# Design review: a minibinder against a HicB-like antitoxin

The starting design was a helical minibinder of 75 residues, set against a HicB-like antitoxin domain-containing protein from Bacillaceae. All structures and outcomes described here were computed, and none was checked in the laboratory.

Target sequence: MPMYKYYGVFSHDEGGVSVLFPDLKGCLTCGNDLKEAIEMSQDALGGYLLVSEKDNDDIPAPSSVKAIQVPEGASLIFVEVNTDNLRGAV

Starting binder sequence: NKKKIKELLRSFSSDLKKSMKFMVQKLLKMNEKDLKEKIKQIEEKIKKAKSEEMKKELKEMLKVTELILKEKKSQ

In silico complex, binder last:
Amino acid sequence: MPMYKYYGVFSHDEGGVSVLFPDLKGCLTCGNDLKEAIEMSQDALGGYLLVSEKDNDDIPAPSSVKAIQVPEGASLIFVEVNTDNLRGAV
Amino acid sequence: NKKKIKELLRSFSSDLKKSMKFMVQKLLKMNEKDLKEKIKQIEEKIKKAKSEEMKKELKEMLKVTELILKEKKSQ
Repeated sequence: MPMYKYYGVFSHDEGGVSVLFPDLKGCLTCGNDLKEAIEMSQDALGGYLLVSEKDNDDIPAPSSVKAIQVPEGASLIFVEVNTDNLRGAV
Repeated sequence: NKKKIKELLRSFSSDLKKSMKFMVQKLLKMNEKDLKEKIKQIEEKIKKAKSEEMKKELKEMLKVTELILKEKKSQ
């Protein structure tokens, strides 16, 4: 069963937590706090990958932690999704 | 309820960013009170956002959330 794992860059500011996935252009989200941002990042990553699978788009390989530039004050968090579980979320 | 949810998701599917798929499903389950609060939260984040890319993403989230609220009010 396909498990996908990508690093998200989590940046804290006064408006909450912003998340981007360096390997997946356009895969962005945010939350009010870290817990919400993690939940939203799982949803964003899962939706991105599920649609990419359905459309037969190329899915970039995840970068290693050493290949990712992390801005000062940001956190790098490994986000995992299982596309079989996501089909039941509808 | 489920038929309406499927119809709304279908209307978004070809133009919606891949990353928004499950966020929309969660928004469709919210009541009017929670949707109004979500709209206020998104509006505040837009004001504070520093990145034009993040502002654009938040404005799209706002538009989708407002459409879902409008749909709930018409019932």

The binder's second helix supplied most of the interface. Its K18 lay against target Y48 and V51, its F22 covered target G46 and G47, and its K26 formed a salt bridge with target D43. The third and fourth helices reached toward the target's strands and nearby loops, with binder M54 touching target S18. Mutated positions below always belong to the binder.

## Round 1: S to F at position 19, K to N at position 26

Once these mutations were adopted, the binder was predicted to bind more loosely. Binder S19 had rested against target C27 and A44, and the variant could not be placed reliably. Phenylalanine may have crowded that spot, while neutral asparagine could not preserve the salt bridge to target D43.

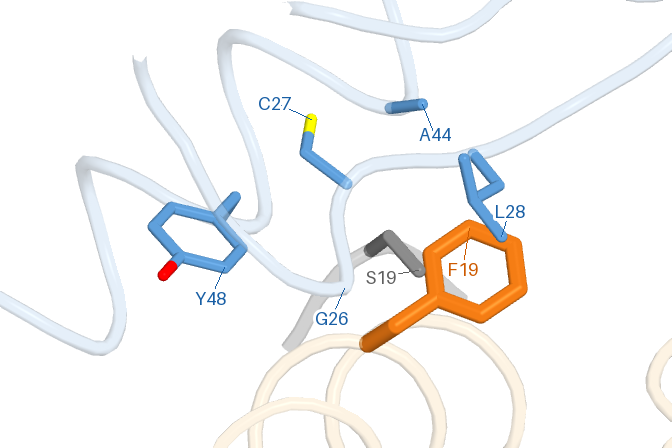
S to F at position 19 near target C27 and A44, with the old side chain gray, the new one orange and target residues blue. These views use one predicted model apiece and draw its polar contacts as dashes; the text follows the consensus of the predictions, so the two can differ.

## Round 2: S to L at position 19, F to R at position 22, Q to W at position 25, K to H at position 45

I read this set as a predicted loss for binding. No dependable pose emerged. Arginine put a charge where binder F22 had covered target G46, G47 and L86, a plausible cost, though the hydrogen bond from binder K45 to target N32 was also at stake.

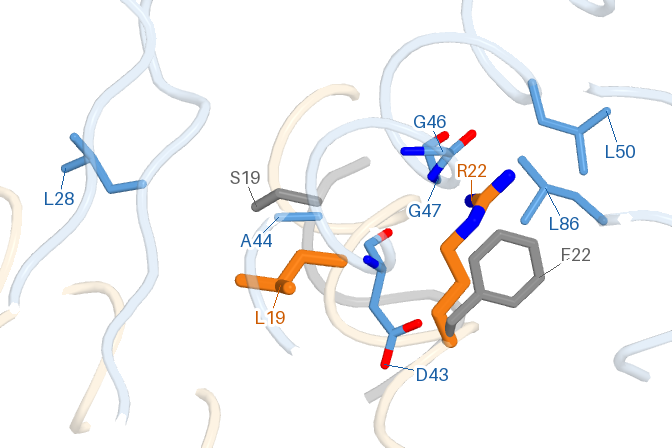
F to R at position 22 and S to L at position 19, overlaid on the earlier pose near target A44, G47 and L86.

## Round 3: L to S at position 9, M to Q at position 54

Relative to the current lead, still the starting design, this pair weakened the modelled association and left the placement uncertain. Binder L9 had no stable target contact, so serine may have disturbed the binder's own core. Glutamine made the side chain facing target S18 more polar.

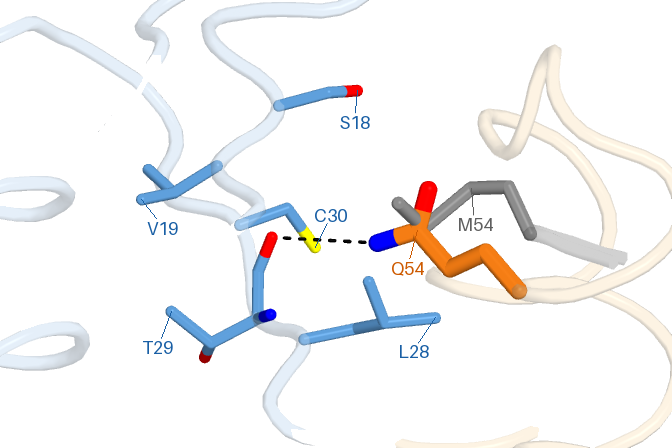
M to Q at position 54 beside target S18, L28 and C30.

## Round 4: Q to M at position 25, A to F at position 49

With both mutations in place, the binder was expected to bind more tightly, and it became the current lead. Binder A49, in a loop, had made no lasting contact, whereas phenylalanine lay across target D13, G15, G16, V17 and C30. Glycines leave backbone exposed, which probably suited a flat ring. Binder M25 settled against target V90, which glutamine had only grazed. The pose also shifted, pairing binder K21 with target D55 and drawing binder S19 off target C27 and A44.

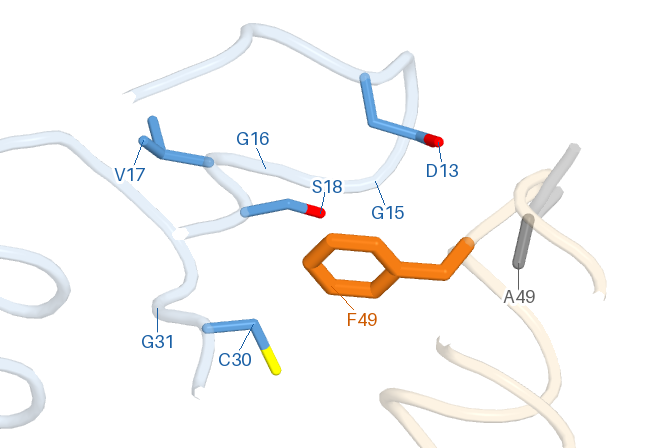
A to F at position 49 among target G15, G16, V17 and C30.

## Round 5: K to W at position 2, M to S at position 54

As I saw it, the prediction was a loss for binding. Binder K2 had been away from the interface, but M54 now lay against target L28, T29 and C30. Serine was probably too small and polar to replace it, although there was no trustworthy pose to confirm this.

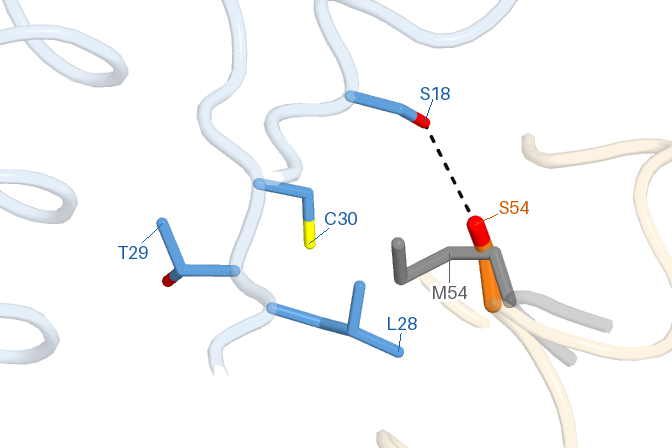
M to S at position 54 near target L28, T29 and C30.

## Round 6: F to H at position 49, K to Y at position 50

Compared with the current lead, these mutations left the computed association about the same and were not kept. Histidine gave up the phenylalanine site and touched target E14. Tyrosine, replacing a lysine that had contacted target D13 and E14, covered target G16, V17, S18 and C30 and hydrogen-bonded to the G31 backbone. One ring apparently stood in for the other.

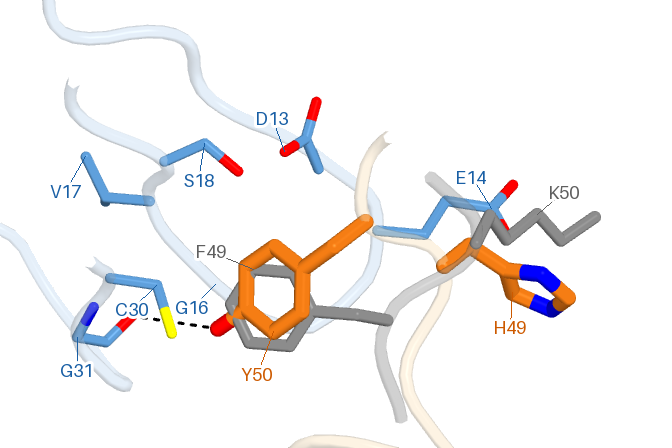
K to Y at position 50 and F to H at position 49 near target E14, G16 and C30.

## Round 7: S to I at position 19, K to M at position 26, K to L at position 45, F to M at position 49

Once this set was introduced, predicted binding became far looser, with no reliable placement. The mutations removed the lysine salt bridges to target D43 and E36, the serine hydrogen bond to the target's G26 backbone, and the loop's aromatic ring. Hydrophobic replacements apparently could not make up for these combined losses.

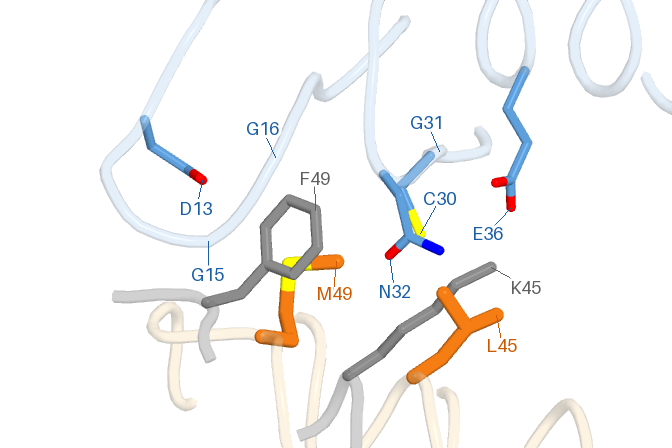
F to M at position 49 and K to L at position 45 near target G16, C30 and E36.

## Round 8: K to P at position 18, F to Y at position 22

I counted this pair as a predicted gain for binding, and it became the current lead. Proline kept lysine's packing against target Y48 and V51 while giving up the salt bridge to target D57. Near the start of a helix, its rigidity is often tolerated. Tyrosine retained the ring contacts with target G47, L50 and V90 and added a hydrogen bond to target D43. Binder K17 also reached target G26, so the gain had several possible sources.

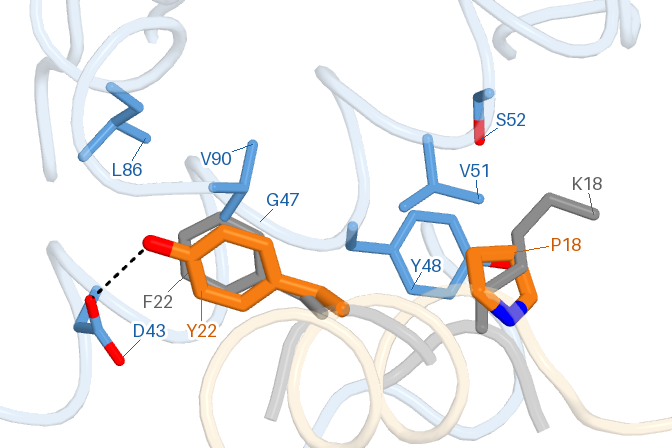
F to Y at position 22 and K to P at position 18 against target D43, Y48 and V51.

## Round 9: F to W at position 49, M to F at position 54

Against the current lead, these mutations greatly weakened the modelled association. Both larger side chains touched the same target residues as before, while binder K17 lost its hydrogen bond to target G26 and binder E53 left target L28. Crowding was possible, but the contacts did not explain so large a drop.

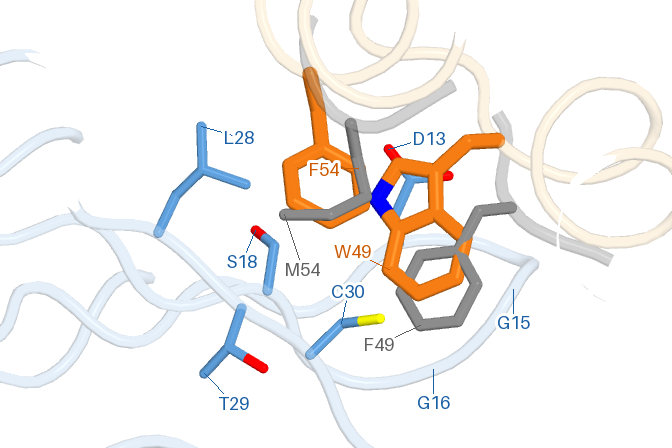
F to W at position 49 and M to F at position 54 near target G16, L28 and C30.

## Round 10: K to R at position 29, K to R at position 45

With both arginines adopted, the binder was predicted to hold the target more tightly and became the current lead. Binder R29 hydrogen-bonded to the backbone of target A89 as well as V90. Binder R45 kept the salt bridge to target E36 and added packing against target C30. Arginine's broader end group probably helped by extending contact while preserving charge.

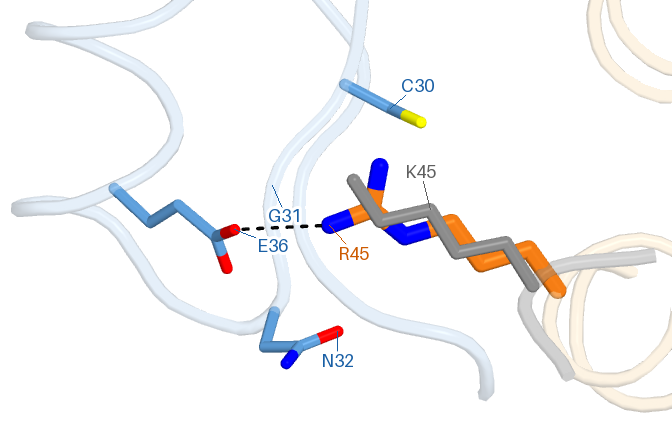
K to R at position 45 beside target C30, N32 and E36.

## Round 11: E to K at position 53, E to D at position 57

To my eye, this was a large loss for computed binding. Both glutamates had leaned on target L28. Aspartate still did, but lysine only brushed target L20 and L28. Binder K17, M25 and F49 also lost contacts, suggesting that the charge reversal or the shorter side chain unsettled the wider fit.

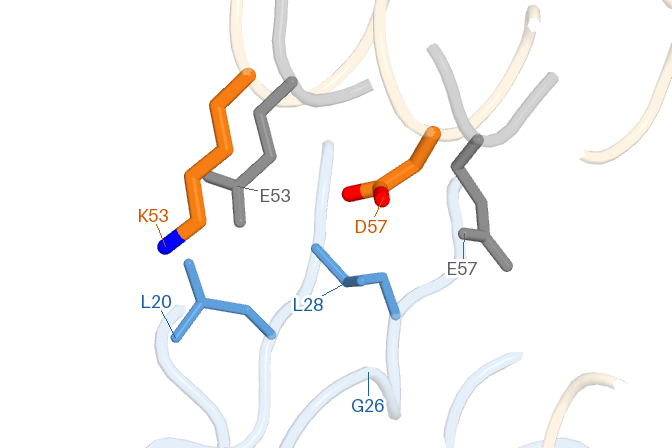
E to K at position 53 and E to D at position 57 near target L20 and L28.

## Round 12: F to Y at position 49, M to V at position 54

Relative to the current lead, this pair sharply weakened the predicted association, and no convincing pose remained. Binder F49 and M54 had both packed against target S18 and C30. An added hydroxyl on one and a shorter reach on the other may have spoiled that shared patch.

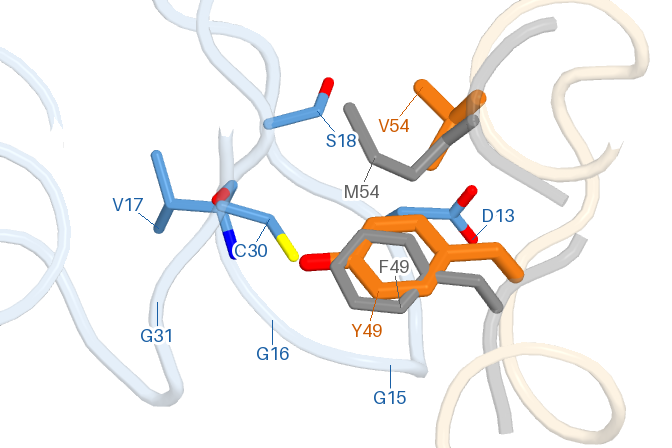
F to Y at position 49 and M to V at position 54 near target G16, S18 and C30.

## Round 13: K to Q at position 17, S to F at position 19, K to R at position 26, R to L at position 29

Once these mutations were made, the binder was expected to bind far more loosely. Binder R26 preserved the salt bridge to target D43, and binder F19 touched target A44. However, positions 17 and 19 lost their hydrogen bonds to the target's G26 backbone, and position 29 released target A89 and V90. Those polar anchors probably outweighed the new packing.

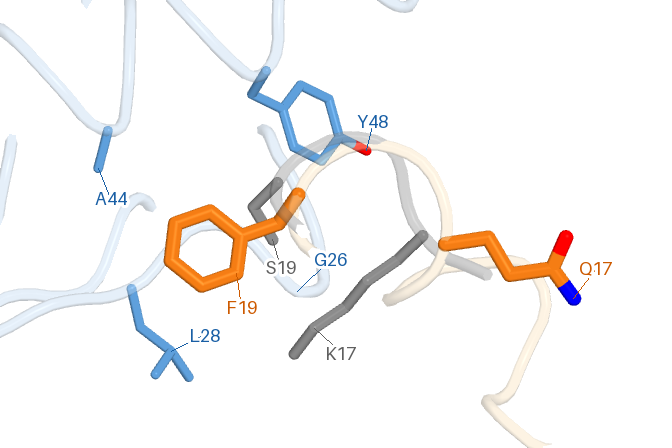
S to F at position 19 and K to Q at position 17 near target G26 and A44.

## Round 14: K to L at position 21, F to K at position 49

I took this pair as a predicted loss for binding. Leucine touched target G47 but forfeited the salt bridge to target D55. The new lysine paired with target D13 and hydrogen-bonded to target S18, yet left target G16, V17 and C30 without the ring's cover. Binder Y22 also lost its hydrogen bond to target D43, and the new polar contacts apparently fell short of compensating.

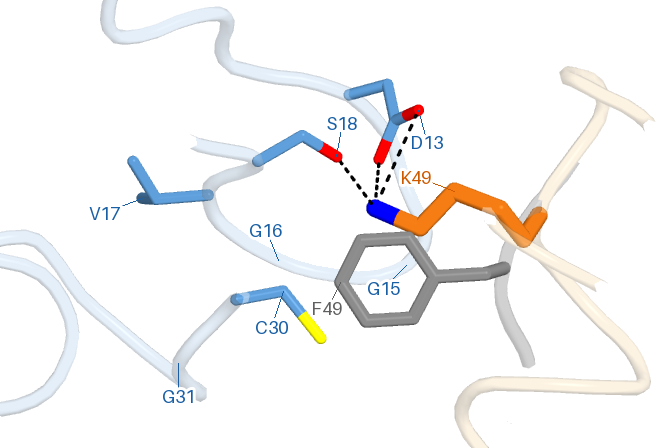
F to K at position 49 near target D13, S18 and C30.

## Round 15: S to L at position 19, K to R at position 50, M to I at position 54, E to M at position 57

Compared with the current lead, this set strengthened the computed association and was carried forward. Leucine traded serine's hydrogen bond to target G26 for packing against target L28 and A44. Methionine kept glutamate's contact with target L28 and extended to T29, while binder R50 and I54 retained their predecessors' partners. Better hydrophobic cover around target L28 was a likely cause, though no mutation was isolated. The same leucine had appeared in round 2, so its value probably depended on context.

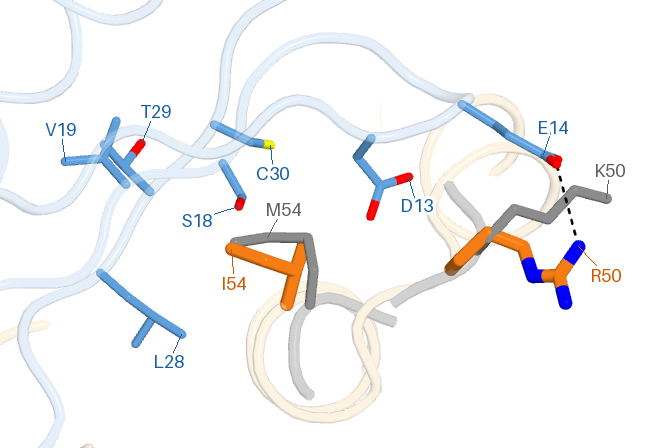
M to I at position 54 and K to R at position 50 near target E14, L28 and C30.

## Round 16: P to W at position 18, F to Y at position 49

With this pair adopted, modelled binding was far looser. Tryptophan spread beyond proline's site to target G26, C27, A44 and G47, and may have displaced binder L19, which left target L28 and A44. Tyrosine gained hydrogen bonds to the backbone of target V17 and G31 but stopped packing against target V17 and S18. The added contacts seemingly came at the expense of better-fitting ones.

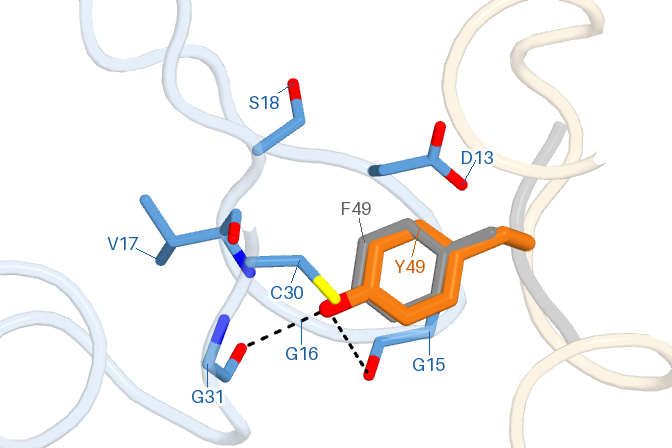
F to Y at position 49 beside target V17, S18 and G31.

## The final design and what the target wants

The best design came from round 15, retained the mutations of rounds 4, 8 and 10, and was predicted to bind far better than the start.

Final binder sequence: NKKKIKELLRSFSSDLKPLMKYMVMKLLRMNEKDLKEKIKQIEERIKKFRSEEIKKMLKEMLKVTELILKEKKSQ

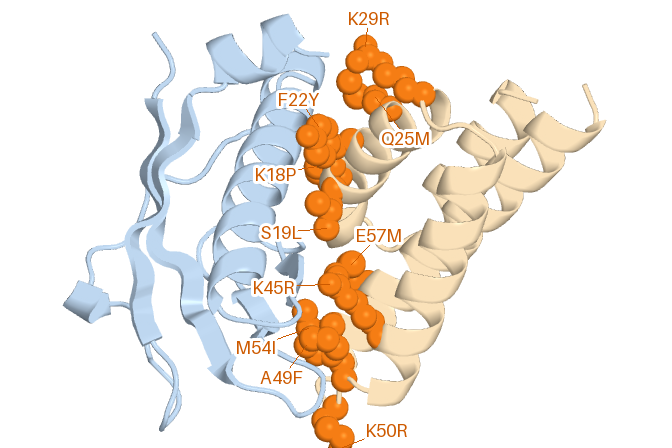
The final complex, with the target pale blue, the binder pale orange and side chains that differ from the start as orange spheres.

The predictions favored phenylalanine at binder position 49 over target G15, G16 and C30, with medium-sized hydrophobic side chains at positions 19, 54 and 57 around target L28. Along the target's helix, they favored compact proline at position 18 and tyrosine at 22. Positive charges at 21, 26 and 45 matched target D55, D43 and E36, while arginines at 29 and 50 engaged the target's C-terminal backbone and E14, respectively.

Mutations always came in groups, so the cautions are inferences. The predictions disfavored stripping those charges, placing phenylalanine at 19 or tryptophan at 18, and making position 54 polar, small or aromatic. Lysine at 53 together with aspartate at 57 also fared badly. Replacing binder F49 was tolerated only when a neighboring tyrosine took over its site, so the predictions favored keeping a well-fitted ring on that patch.